User: A phenylalanine on a strand, flanked by helices bearing methionines and arginines, marks this site on 6,7-dimethyl-8-ribityllumazine synthase from Alphaproteobacteria. I have the sequences of the enzyme and a 63-residue minibinder.

Target: MTEERRVLIVEARFYQDIADELAKGAQRELEEAGLGHDRLAVPGVFEVPGAIRFAIRAMETHSATTNYAGLVALGTVIRGETDHYEHISREATRALMDIATQQSVALGFGILTCDTQDQAKARAAVDQGNKGAEAVRACLRMMEVKKDFRLAQR

Starting binder: MKSLKIKGFDFKELKKYFGDDEQSKIAFAISAAAIVRMLAGRNKEEIEEYKKELEKYVDELYQ

How do they meet?

Advisor: Every structure and outcome here comes from computation, not experiment. The binder's second helix lays Ile26, Ala27 and Ile30 against that phenylalanine, the target's Phe109, with the other two helices making contacts on either side.

User: With this binder as the baseline, is Q23D predicted to be favourable or unfavourable for binding?

Advisor: Favourable, and it becomes the baseline. Gln23, in the second helix, touches the target's Leu112 and hydrogen-bonds to Thr113. Aspartate keeps the bond to Thr113's backbone and adds a salt bridge to the target's Arg123, which the binder's Asp21 now reaches too. Pairing that positive charge probably explains the gain.

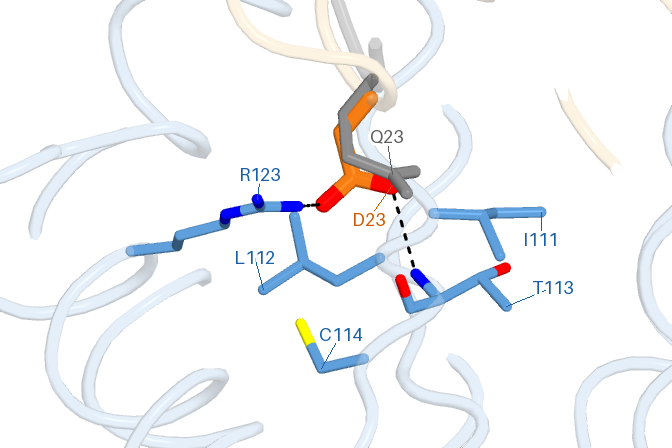
Q23D near Leu112, Thr113 and Arg123, with the old side chain gray, the new one orange and target residues blue. Each close-up shows one of several predicted models, with close polar atoms joined by dashes; some don't hold up in repeat predictions, and the text doesn't count them.

User: Would you class D21E with A33L as affinity-enhancing, affinity-reducing or neutral in the model?

Advisor: Strongly affinity-reducing, as modelled. Asp21, in a loop, bridges to the target's Arg123 and Lys131; the longer glutamate loses both bridges. Leu33, in the second helix, rests on the target's Met97 and Thr101, which alanine only grazes. The lost bridges are plausible culprits, but this variant cannot separate the mutations.

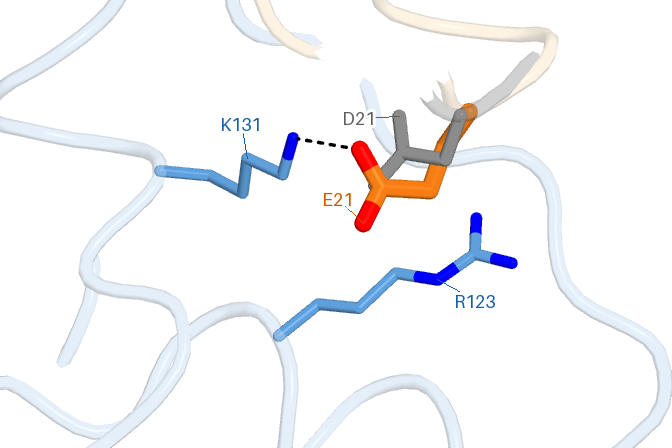
D21E beside the target's Arg123 and Lys131.

User: I wonder whether E13L makes for a weaker predicted binder.

Advisor: Yes, weaker by prediction. Neither residue at this first-helix position holds a steady target contact. The binder's Asp21 loses its bridge to Arg123, but the contacts offer no direct explanation.

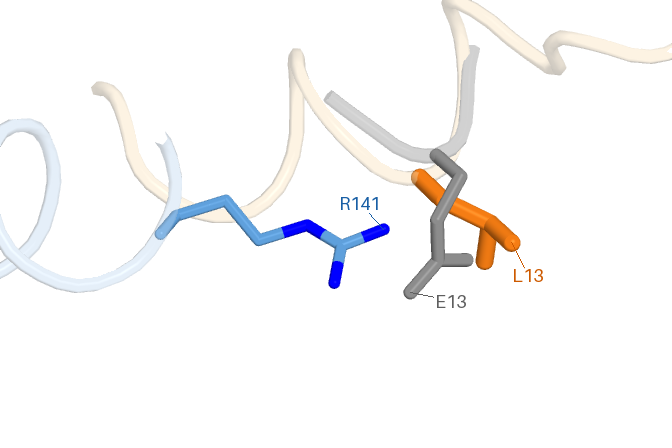
E13L near the target's Arg141.

User: Do E22L and E55R together make the modelled association less stable?

Advisor: Yes, it is computed to be much less stable. Leu22, in the second helix, only brushes the target's Thr113, where glutamate has no steady contact. In the third helix, Arg55 trades glutamate's like-charge neighbour, the target's Asp98, for another, Arg94. Both mutations remove negative charge, which may matter on this arginine-rich surface.

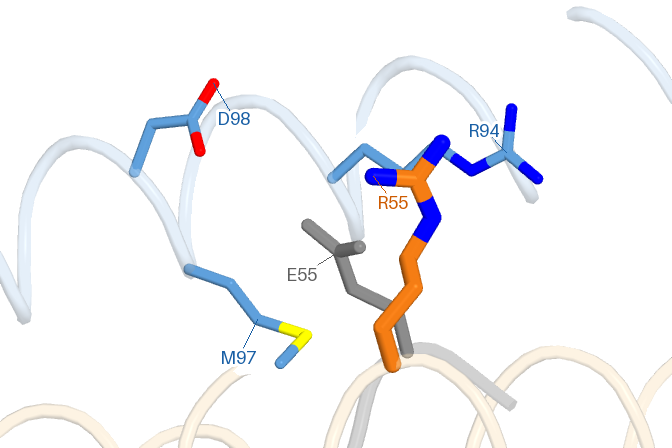
E55R among the target's Arg94, Met97 and Asp98.

User: Does F18M with K51R reduce predicted binding?

Advisor: Yes, predicted binding drops sharply. The binder's loop residue Phe18 sits on the target's Ala138, which flexible methionine hardly reaches. In the third helix, Arg51 keeps lysine's salt bridge to the target's Asp98 but loses its packing there and on Thr101. Either loss could contribute.

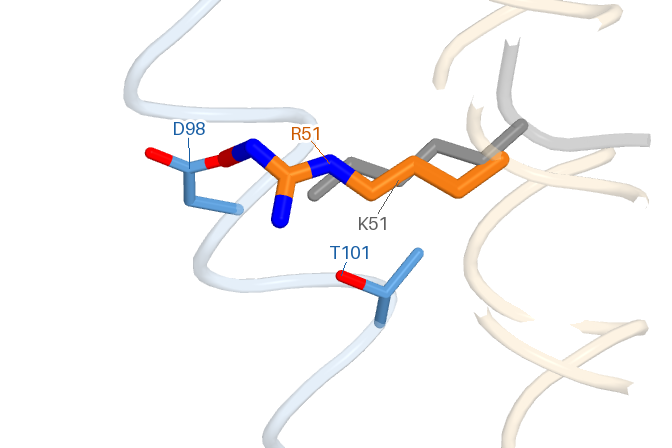
K51R beside the target's Asp98 and Thr101.

User: Does computed binding rise after E48D?

Advisor: No, it is predicted to stay about flat, so the baseline stands. This third-helix position has no lasting target contact with either acid, and the charge is unchanged.

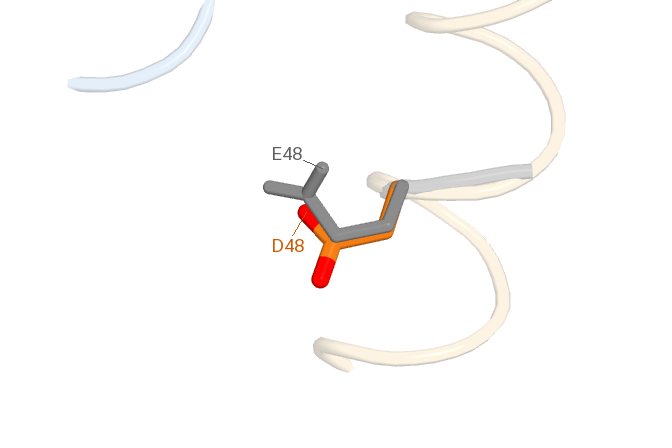
E48D, with no target residue close enough to draw.

User: Is Y62S favourable or unfavourable in the prediction?

Advisor: Unfavourable. Tyr62, near the end of the third helix, lies across the target's Ser89, Arg90, Thr93 and Thr113 and hydrogen-bonds to Thr93. Serine just skims Arg90; it has a hydroxyl but apparently lacks the reach and surface of the ring.

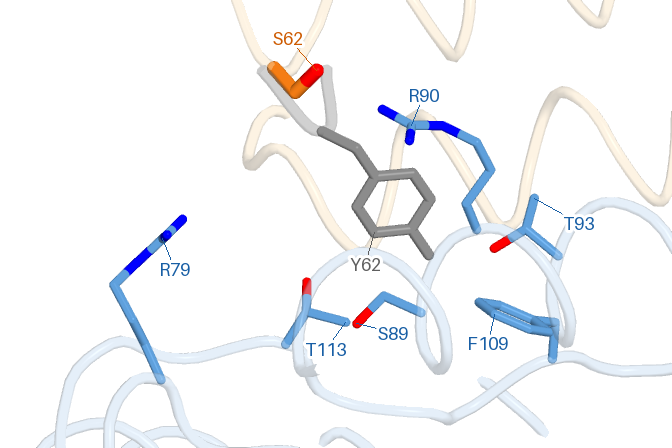
Y62S near the target's Ser89, Arg90, Thr93 and Thr113.

User: How does F18L with S31T classify for predicted affinity?

Advisor: Roughly neutral, and it is not carried forward. Leu18 leans on the target's Glu134 instead of Ala138. In the second helix, Thr31 meets the target's Met142 as serine does and preserves a hydroxyl. Asp21 loses its Arg123 bridge here too, so that loss alone need not mean a setback.

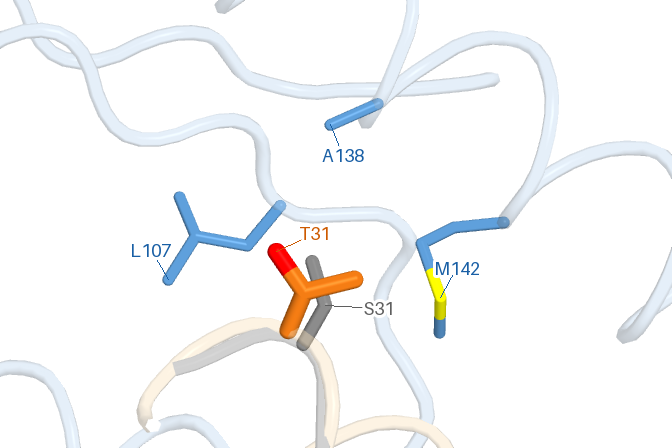
S31T near the target's Leu107, Ala138 and Met142.

User: Might Y17D with A29Y give a weaker binder in the model?

Advisor: Not weaker; it is predicted to be stronger, and becomes the baseline, with Q23D retained. In the first helix, Tyr17 merely lies against the target's Arg141, whereas aspartate forms a salt bridge with it. In the second, Tyr29 reaches the target's Met97, where alanine has no steady contact. Both changes make chemical sense, but they share the credit.

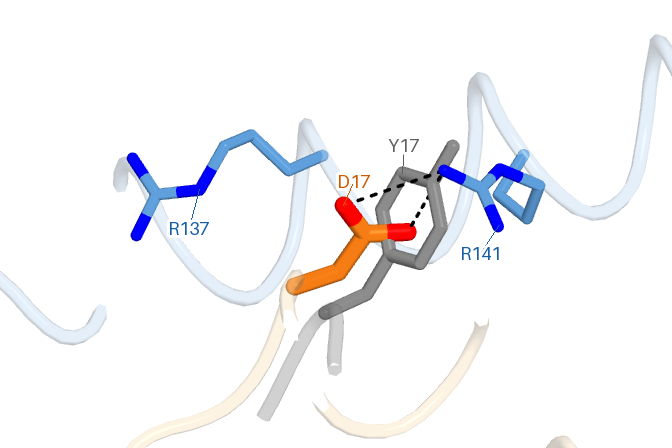
Y17D beside the target's Arg137 and Arg141.

User: Do I30W and A34G make the predicted association less stable?

Advisor: Yes, far less stable in the model. Both sit in the second helix. Ile30 contacts the target's Met97 and Phe109; tryptophan adds Leu96, Ala100, Leu107 and a hydrogen bond to Thr93's backbone. Yet the binder's Ala27 and Tyr29 lose their packing, and Gly34 gives up alanine's seat on Ala100 and Thr101. The large ring may displace its neighbours, and glycine may loosen the helix.

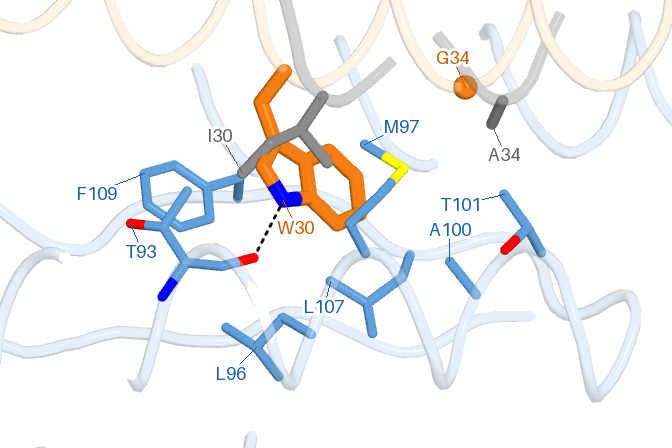
I30W and A34G among the target's Met97, Ala100, Thr101 and Phe109.

User: Does S31G reduce modelled binding?

Advisor: Yes, a large reduction is predicted. Ser31 nestles against the target's Met142, and glycine leaves almost nothing to meet it. Lost packing and a more flexible helix are both plausible causes.

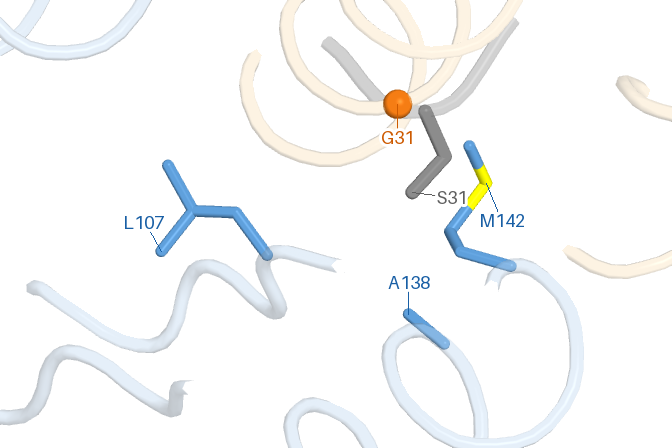
S31G near the target's Leu107, Ala138 and Met142.

User: Is binding expected to rise after A34N?

Advisor: No, it is expected to fall. Asparagine keeps the target's Ala100 and reaches Met142, but lets go of Thr101. Its polar amide gains no hydrogen bond to the target, probably a poor bargain in these largely nonpolar surroundings.

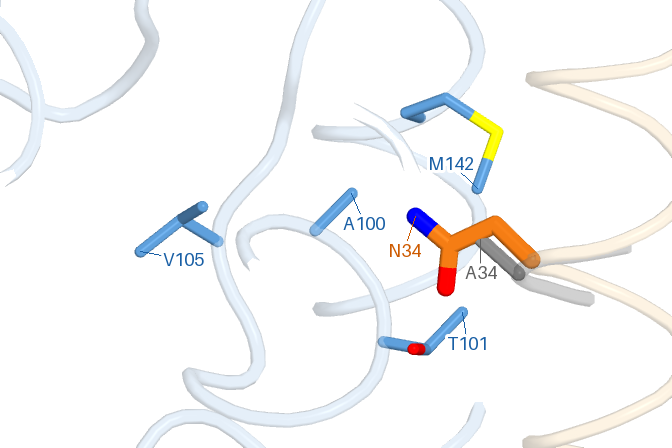
A34N among the target's Ala100, Thr101, Val105 and Met142.

User: Is I26F favourable for computed binding?

Advisor: It is predicted to be unfavourable. Phenylalanine preserves isoleucine's contact with the target's Phe109 and adds Thr93, so the contacts do not explain the decline. The flat ring may simply fit less well.

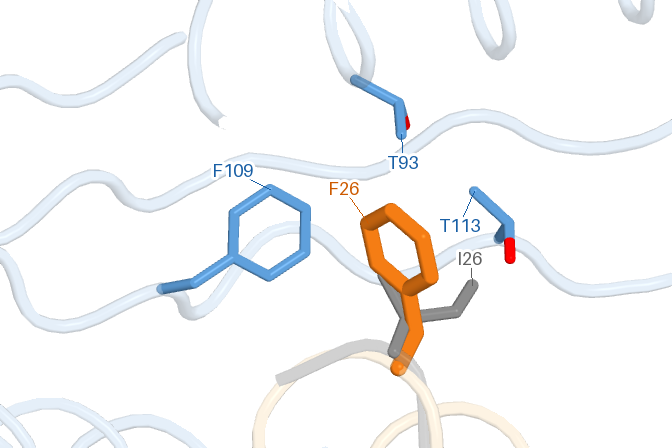
I26F beside the target's Thr93, Phe109 and Thr113.

User: Is E13R with A34L modelled as affinity-enhancing, affinity-reducing or neutral?

Advisor: Markedly affinity-reducing, by prediction. Arg13, like the glutamate, scarcely meets the target's Arg141, but puts a positive charge nearby. Leu34 keeps alanine's contacts with Ala100 and Thr101 and adds Met142. Crowding at 34 would fit the asparagine result, though the charge reversal could also be responsible.

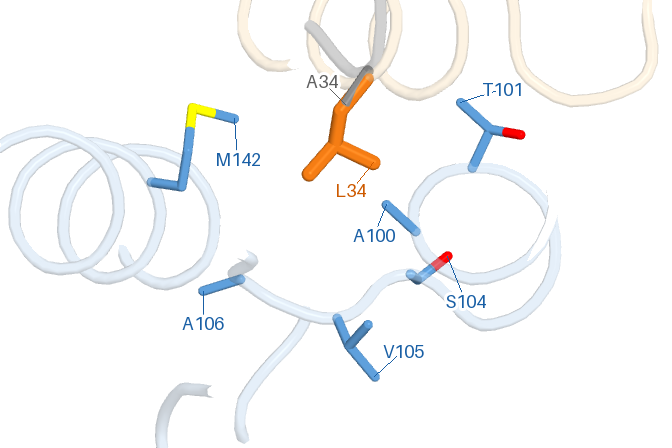
A34L among the target's Ala100, Thr101 and Met142.

User: Could you tell me whether E13W with S31A gives a weaker predicted binder?

Advisor: Yes, the prediction is much weaker. Trp13 gains packing on the target's Arg141 and Val145, and Ala31 still touches Met142, while the binder's Phe18 leaves Glu134. The contacts explain little. Every replacement at 13 removes an acid, and both glycine and alanine at 31 remove a hydroxyl, so either feature may matter.

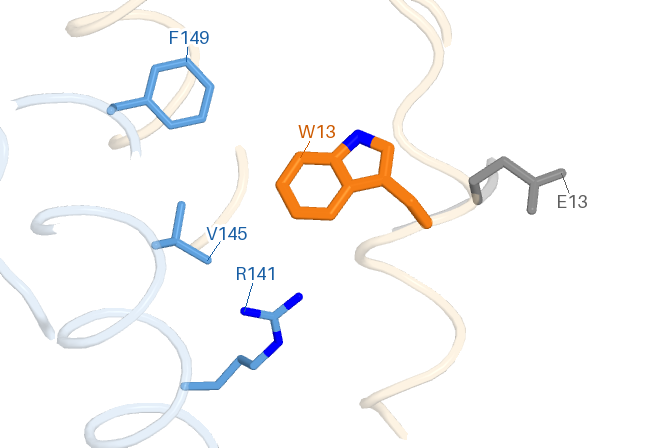
E13W near the target's Arg141, Val145 and Phe149, with the old binder laid onto the new pose.

User: Does A33L alone make the modelled association less stable?

Advisor: No, predicted stability is about the same, and the baseline stays. Leucine again settles on the target's Met97 and Thr101, which alanine hardly touches, without evident benefit. This points toward D21E as the trouble in the earlier pair, although the baseline has since changed.

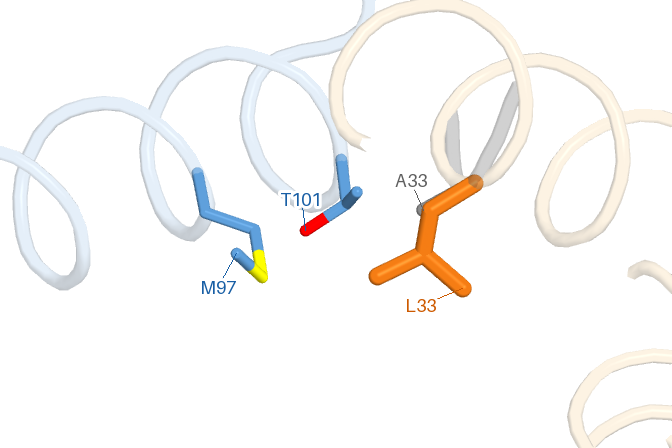
A33L beside the target's Met97 and Thr101.

User: Does D17H reduce predicted binding?

Advisor: Yes, the model has it falling. Histidine lies against the target's Arg141 without aspartate's salt bridge, and the binder's Phe18 slips off Glu134. That supports a role for negative charge at 17.

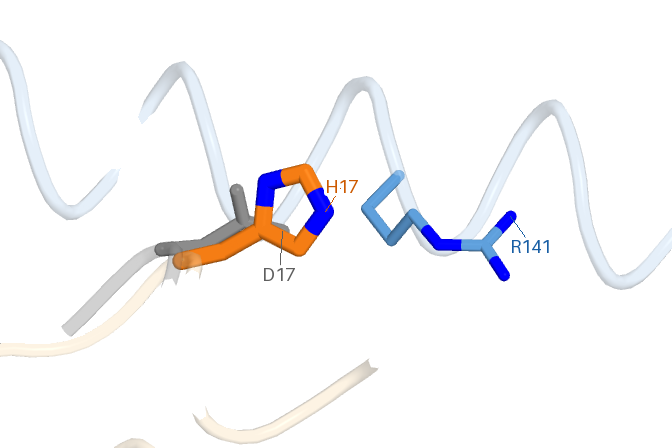
D17H beside the target's Arg141.

User: Which design is best overall, and what does this target want?

Advisor: The best carries Y17D, Q23D and A29Y, and is predicted to bind far better than the start, with a confidently modelled interface.

Final binder: MKSLKIKGFDFKELKKDFGDDEDSKIAFYISAAAIVRMLAGRNKEEIEEYKKELEKYVDELYQ

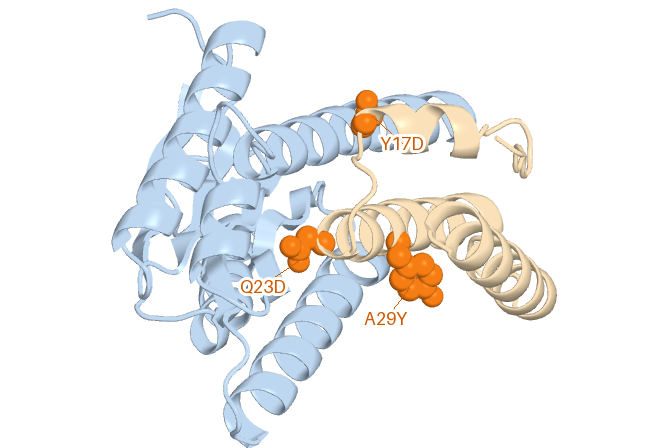
The final complex, with the target pale blue, the binder pale orange and side chains that differ from the start as orange spheres.

The predictions favour a snug, mostly nonpolar second helix with acids nearby. Binder aspartates at 17, 21 and 23 pair with the target's Arg141, Lys131 and Arg123. Ile26 and Ile30 cover the target's Phe109, Tyr29 meets Met97, and small Ala34 fits against Ala100 and Thr101. Position 31 seems to suit a small hydroxyl-bearing side chain beside Met142. Glu13 and Tyr62 are worth keeping, although neither holds a steady target contact in the final model.

They disfavour removing those acids, lengthening Asp21, putting glycine in the contact helix, and adding bulk at 26, 30 or 34, though several of these lessons rest on paired mutations. Extra contact alone does not reliably improve predicted binding.